The target is a ferredoxin from Bacteroidota.

Target sequence: MVIVTLQREKCIGCNYCAEFAPEYFRMSKKDGKSVLLKTLDKKGFYTMKTPNHEAFEPCEKAAKACPVKIISVKEI

Starting nanobody, numbered sequentially along the chain: QVQLQESGGGLVQAGGSLRLSCAASGSISSIYSTGWYRQAPGKQRELLASIFSDGFTLYADSVKDRFTISRDNAKNTVYLQINSLKPEDTAVYYCNSRTLLGYYSSAKYWGQGTQVTVSS

This is the structural model for those sequences.
């Protein structure tokens, strides 16, 4: 199980998350901030849970590349 | 403002190696990352590797065994060593630097590109 969280309110629009993990992140055309796909938006805070372990490496790269450290990735 | 100039491209036989250079000038102290991208004709531009101000590096899976990103701070230059080149590596290679302006915004700067052509 891979769990990814995004706290988008502090996103500065650098695009790395969408570049390293394009299947899981997009940049919003409305405000230029990161959107975590396949999730429910709760007050700008997103969580994705997936059994697909292939999500771990690209999402971890996105988290490491984020200059404001608003992405977390766990594998359980 | 940041200006980037790529160099080191050219024609090389399959199996060969090149070292690409990305020389940075201008307001370089605000750069938090520099990355290398490539774009072949008719294809989307793809990120290959990034190096961060703390020295951390990330690679795309497609190239992580053959490409190495590094930085010479004295020359303000980021390098991409590309080994075991294949005809499918033929593309224009671009460097891109990203700056932070406090915690509120970032800017991206691109070089003009350098052509790499790999013959079989």
């Amino acid at each position: 199980m891979v769990i990814v969280t995004l706290q988008r309110e502090k996103c500065i629009g650098c695009n790395y998350c969408a570049e390293f993990a394009p299947e899981y992140f997009r940049m919003s055309k409305k405000d230029g901030k990161s959107v975590l796909l396949k999730t429910l938006d709760k007050k700008g805070f997103y969580t994705m849970k997936t059994p697909n372990h292939e999500a771990f490496e690209p999402c971890e790269k996105a988290a490491k590349a984020c200059p404001v450290k608003i992405i977390s990735v766990k594998e359980i | 403002q940041v200006q980037l100039q790529e160099s080191g491209g050219g024609l090389v036989q399959a199996g060969g190696s090149l070292r690409l250079s990305c020389a940075a000038s201008g307001s370089i102290s605000s750069i938090y990352s520099t990355g290398w991208y490539r774009q072949a004709p008719g294809k989307q531009r793809e990120l290959l590797a990034s190096i961060f101000s703390d020295g951390f590096t990330l690679y795309a899976d497609s190239v992580k065994d053959r490409f190495t990103i590094s930085r010479d701070n004295a020359k303000n230059t980021v390098y991409l060593q590309i080994n075991s080149l294949k005809p499918e590596d033929t593309a224009v290679y671009y460097c891109n630097s990203r700056t932070l302006l406090g915690y509120y915004s970032s800017a991206k700067y691109w070089g003009q590109g350098t052509q790499v052509t790999v013959s079989s």

All structures and binding outcomes here are computed predictions, not measurements.

The first mutant combines p.Tyr32His, p.Phe52Leu, p.Ser106Ala and p.Lys108Glu, which together are predicted to hurt binding. In the parent, the best design so far, CDR1's Tyr32 rests on target Pro67, and CDR2's Phe52 on target Tyr16 and Ala65. Shrinking both rings may cost nonpolar contact, but the mutant has no reliable pose to check.

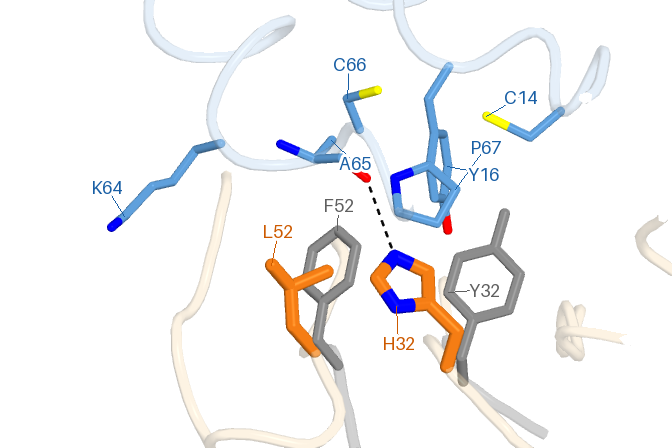
p.Tyr32His and p.Phe52Leu near target Tyr16, Ala65 and Pro67, with old side chains gray, new ones orange and target residues blue. In every panel, a dashed line is a polar contact in that particular model; the text counts only contacts that most of the models share.

In CDR3, p.Arg98Glu with p.Ser106Gly appears to impair predicted binding. The parent's Arg98 forms a salt bridge with target Glu19 and a hydrogen bond to the target's Cys14 backbone. Glutamate could repel Glu19 instead, though no dependable pose emerges.

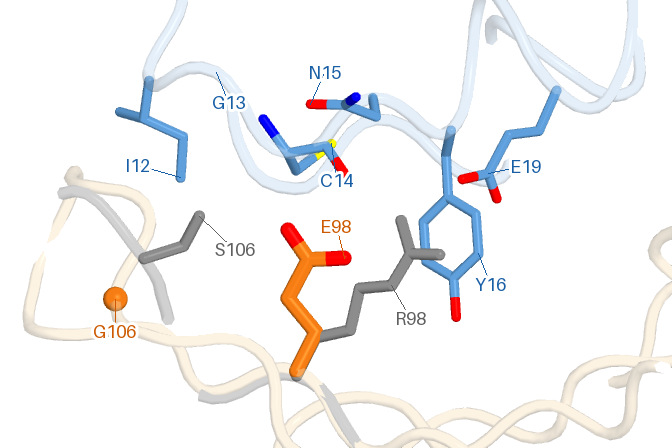
p.Arg98Glu and p.Ser106Gly on the parent's pose, near target Ile12, Cys14 and Glu19.

Predicted binding with p.Tyr32Trp and p.Ser106Leu is better than the parent's. Trp32 stays on target Pro67 and adds a hydrogen bond to the target's Ala65 backbone. Where serine only grazed the surface, Leu106 lies against target Ile12 and Cys14, good partners for a greasy side chain. The nanobody's Lys108 also gains contacts with target Gly13 and Cys14. This becomes the parent.

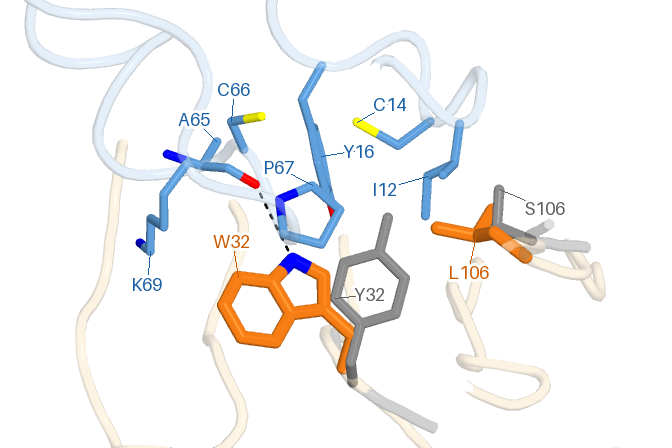
p.Tyr32Trp and p.Ser106Leu beside target Ile12, Cys14, Ala65 and Pro67.

When p.Ser33Thr, p.Phe56Tyr, p.Tyr104Thr and p.Lys108Leu are introduced, predicted binding declines sharply. The parent's Ser33 hydrogen-bonds to target Tyr16, and its Lys108 to target Asn15 and the Gly13 backbone. Leucine's side chain cannot make such bonds, and threonine may crowd Tyr16, but the model finds no convincing placement.

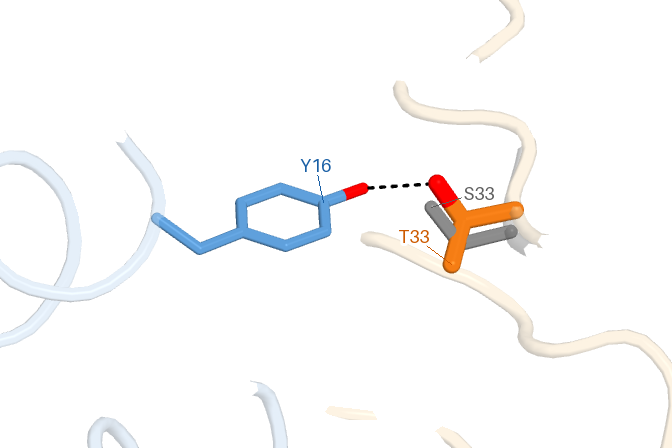
p.Ser33Thr next to target Tyr16.

For p.Arg98Leu with p.Leu106Phe, the prediction is essentially unchanged, so the parent stays. Leu98 gives up the salt bridge to target Glu19 but sits against target Cys14 and Tyr16, while Phe106 covers target Ile12 through Cys14. The nanobody's Ser50 loses its bond to Tyr16. Nonpolar contact seems able to offset the lost polar ones.

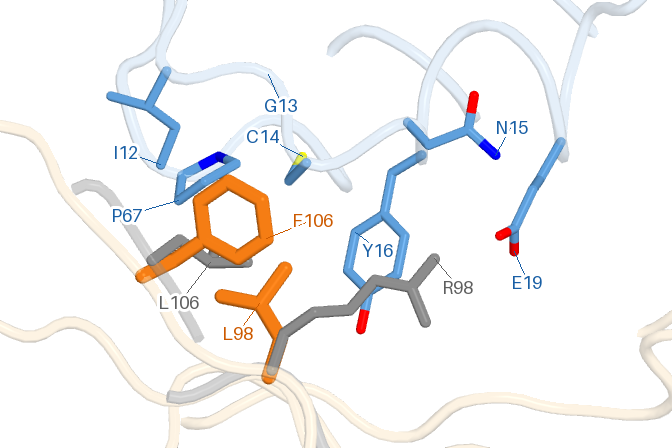
p.Leu106Phe and p.Arg98Leu near target Ile12, Cys14, Tyr16 and Glu19.

Next come p.Ser50Ile, p.Tyr103Asn, p.Ser105Ala and p.Leu106Arg, and modelled binding is diminished. Ile50, in CDR2, touches target Tyr16 and Phe20 but lacks serine's hydrogen bond to Tyr16. Arg106 loses leucine's hold on target Ile12 and Cys14, plausibly because a charge suits that patch poorly. Positions 103 and 105 make no lasting contact.

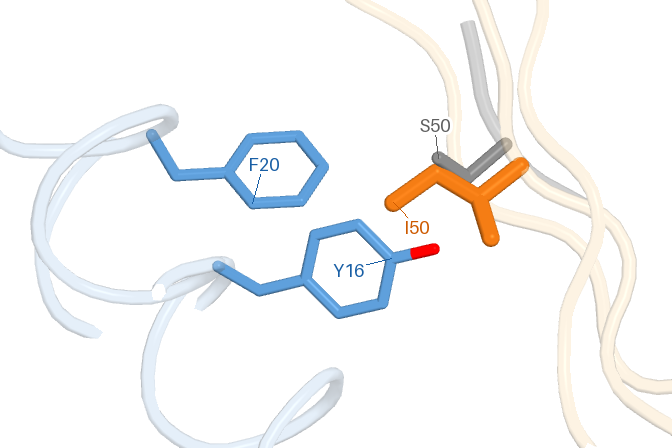
p.Ser50Ile beside target Tyr16 and Phe20.

On its own, p.Trp32Tyr neither helps nor hurts predicted binding. Both rings lie on target Pro67 and donate a hydrogen bond to the target's Ala65 backbone. Tryptophan stays, but the tie suggests that the earlier gain came mainly from Leu106.

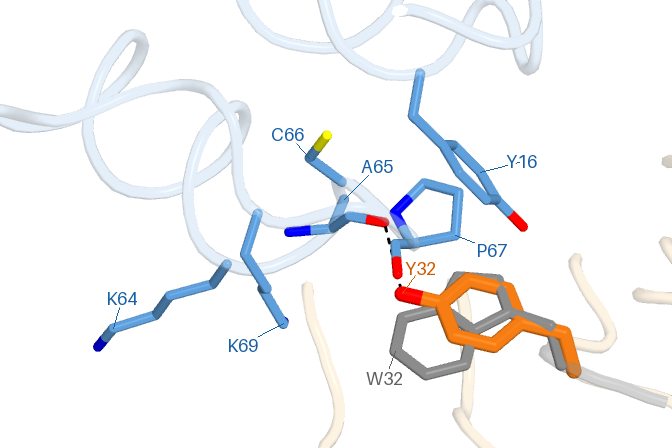
p.Trp32Tyr near target Ala65 and Pro67.

The pair p.Ser50Gln and p.Lys108Arg appears to impair predicted binding severely. Both side chains grow at positions that already hydrogen-bond to the target, Ser50 to Tyr16 and Lys108 to Gly13 and Asn15. Reach and shape may matter beyond polarity, though there is no trustworthy pose to confirm it.

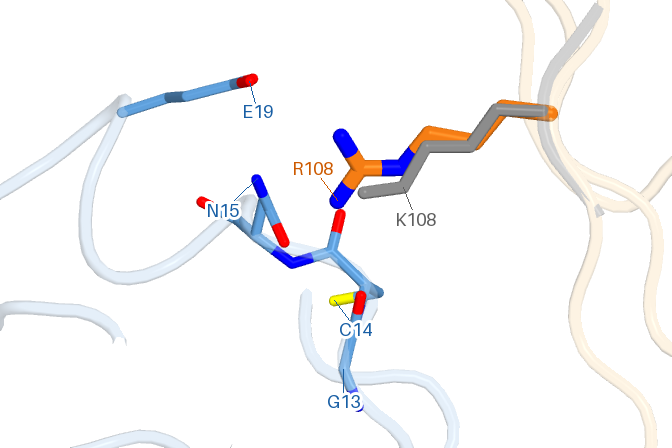
p.Lys108Arg on the parent's pose, near target Gly13, Cys14 and Asn15.

With p.Phe56Arg in CDR2, computed binding is better than the parent's. Phenylalanine merely leaned on target Lys64, whereas arginine hydrogen-bonds to its backbone, so a positive side chain can work even beside a lysine. Meanwhile the nanobody's Trp32 trades its bond to target Ala65 for contact with target Tyr16. Arg56 is carried forward.

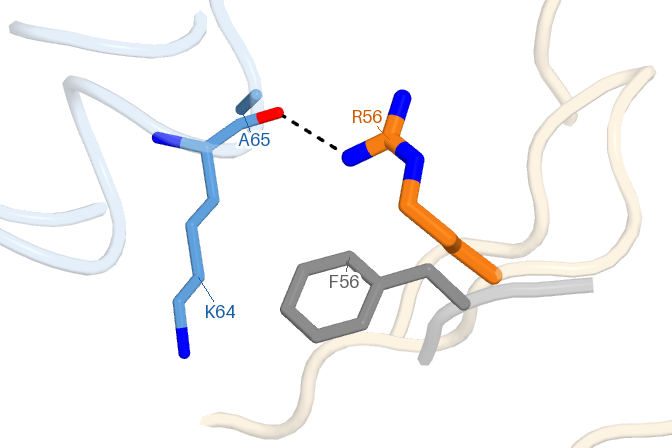
p.Phe56Arg beside target Lys64 and Ala65.

When p.Gly35Ile, p.Tyr59Glu, p.Leu100Ile and p.Leu106His go in, predicted binding falls steeply. No pose is reliable, so the cause is uncertain. Isoleucine adds bulk where Gly35 brushes target Tyr16, and histidine makes position 106 more polar against target Ile12 and Cys14.

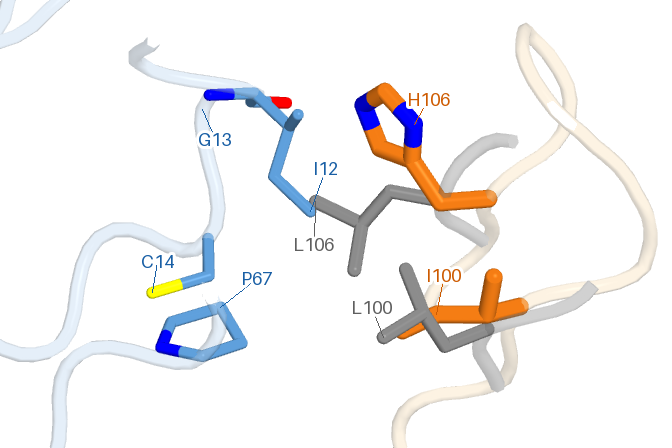
p.Leu106His and p.Leu100Ile on the parent's pose, near target Ile12, Cys14 and Pro67.

With p.Gly35Ala, p.Ser50Asn, p.Phe52Arg and p.Lys108Arg, predicted binding is greatly weakened. The first three all alter the nanobody's cradle for target Tyr16, including swapping an aromatic partner for a charge. That may spoil the fit, but the complex cannot be modelled with confidence.

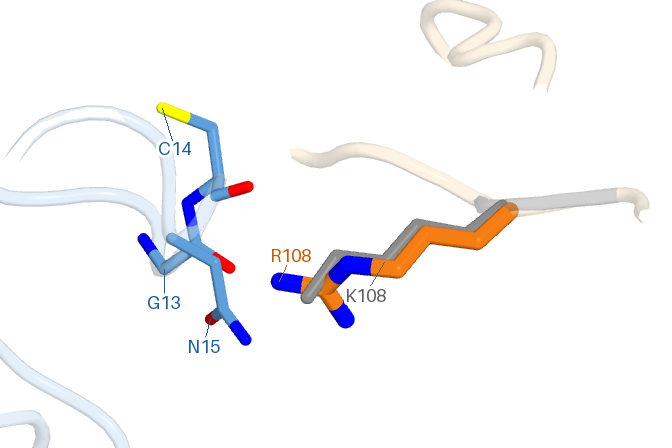
p.Lys108Arg near target Gly13, Cys14 and Asn15.

Now take p.Ser30Gly, p.Trp32Tyr and p.Arg98Ile, which enhance modelled binding. Tyr32 restores the hydrogen bond to the target's Ala65 backbone, and the nanobody's Leu100 settles onto target Pro67. Ile98 replaces arginine's salt bridge and hydrogen bonds with purely nonpolar contact on target Cys14 and Tyr16, while position 30 stays out of contact. The credit cannot be divided, and all three enter the parent.

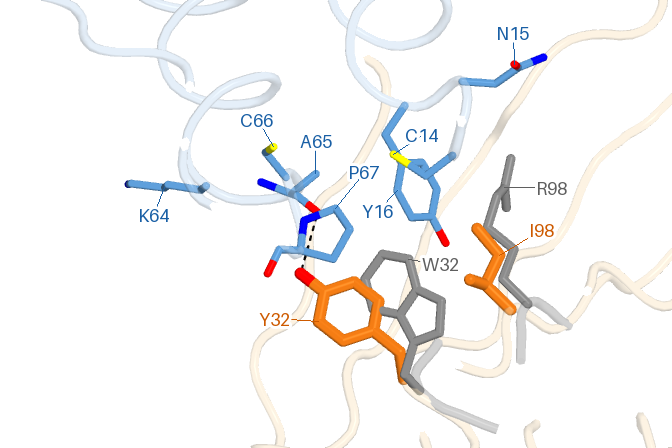
p.Trp32Tyr and p.Arg98Ile near target Cys14, Tyr16, Ala65 and Pro67.

Together, p.Tyr32Trp, p.Arg56Asp and p.Leu106Met hurt predicted binding badly. Trp32 keeps tyrosine's contacts, and Met106 still covers target Ile12 and Cys14. Asp56, however, loses the bond to the target's Lys64 backbone and forms no salt bridge in return. It is the likeliest cause, since a short carboxylate cannot donate that bond.

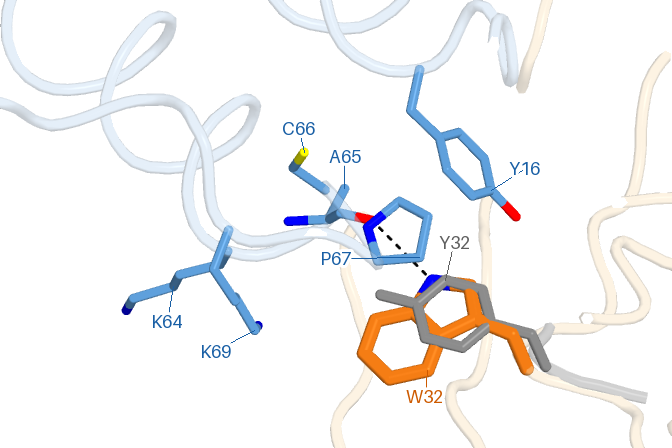
p.Tyr32Trp near target Ala65 and Pro67.

The set p.Arg56Asp, p.Leu58Trp, p.Ser105Val and p.Leu106Ala appears to impair predicted binding heavily, leaving no credible pose. Besides removing Arg56's donor and trimming Leu106, it puts a large ring where CDR2's Leu58 nestles among target Phe20, Lys61, Lys64 and Ala65. That space may be too tight.

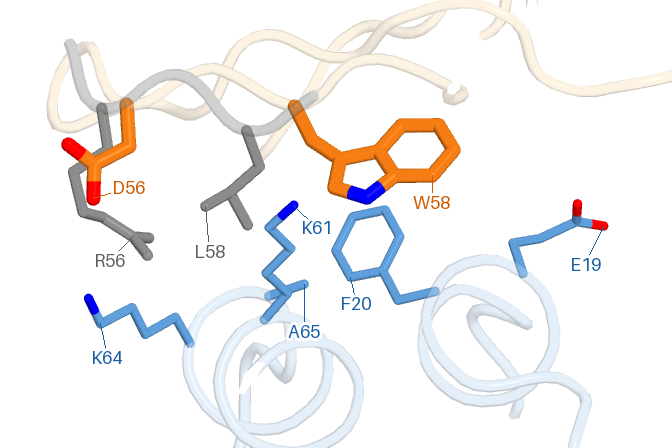
p.Leu58Trp and p.Arg56Asp near target Phe20, Lys61, Lys64 and Ala65.

Computed binding with p.Ser33Gly, p.Tyr59Gly and p.Leu100Phe is far below the parent's. Gly33 loses serine's hydrogen bond to target Tyr16, and the nanobody's Ser50 and Leu47 also let go of that ring. Gly59 keeps its backbone bond to target Lys61, and Phe100 reaches target Ile12 as well as Pro67. The loosened grip on Tyr16 probably outweighs that addition.

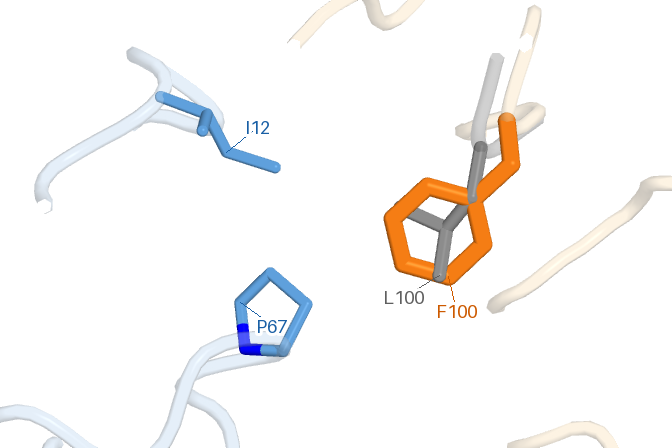
p.Leu100Phe beside target Ile12 and Pro67.

When p.Thr99Val, p.Gly102Asn, p.Tyr103Glu and p.Ser105Leu are introduced in CDR3, predicted binding improves. Positions 99 and 102 have no stable target contact before or after, Glu103 skims target Ile12 and Val68, and Leu105 only grazes Ile12. The contacts do not explain the gain. All four are kept.

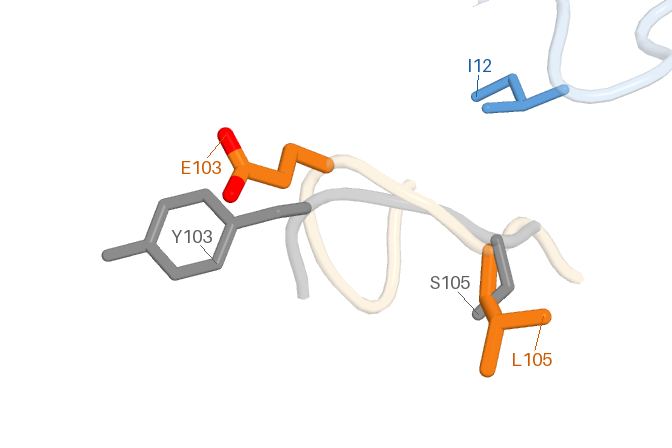
p.Tyr103Glu and p.Ser105Leu near target Ile12.

For p.Ile28Thr in CDR1, predicted binding is about level with the parent's. Neither side chain engages the target, which fits the result, and isoleucine stays.

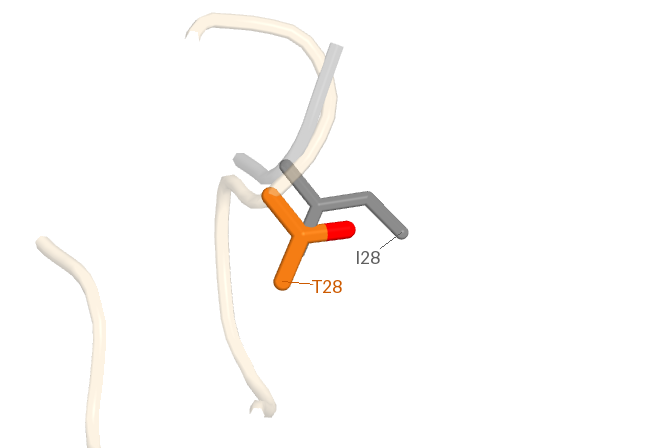
p.Ile28Thr, with no target residue close enough to draw.

The best design overall carries p.Ser30Gly, p.Phe56Arg, p.Arg98Ile, p.Thr99Val, p.Gly102Asn, p.Tyr103Glu, p.Ser105Leu and p.Ser106Leu. It is predicted to bind far better than the starting nanobody, with moderate confidence in its interface.

Final sequence: QVQLQESGGGLVQAGGSLRLSCAASGSISGIYSTGWYRQAPGKQRELLASIFSDGRTLYADSVKDRFTISRDNAKNTVYLQINSLKPEDTAVYYCNSIVLLNEYLLAKYWGQGTQVTVSS

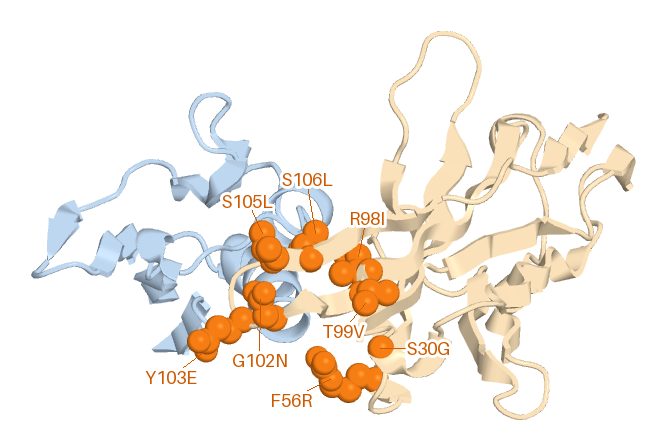
The final complex, with the target pale blue, the nanobody pale orange and side chains that differ from the start as orange spheres.

The predictions favor a binder that surrounds target Tyr16 with small hydroxyls at 33 and 50, an aromatic ring at 52, and nonpolar Leu47 and Ile98. They also favor leucine at 106 against target Ile12 and Cys14, tyrosine or tryptophan at 32 over target Pro67, and arginine at 56 to reach the target's Lys64 backbone.

Several original nanobody residues complete the interface: Leu58 against target Phe20 and Ala65, Leu100 on target Pro67, Tyr37 bonded to target Glu19, Asp61 paired with target Lys61, and Lys108 bonded to the target's Gly13 backbone. A salt bridge from position 98 to target Glu19 appears dispensable.

The predictions argue against acids at 56 or 98, small or polar residues at 106, extra bulk at 35, 50 or 58, and replacing Ser33, Phe52 or Lys108. These warnings come from mutants with several changes, so each is an inference.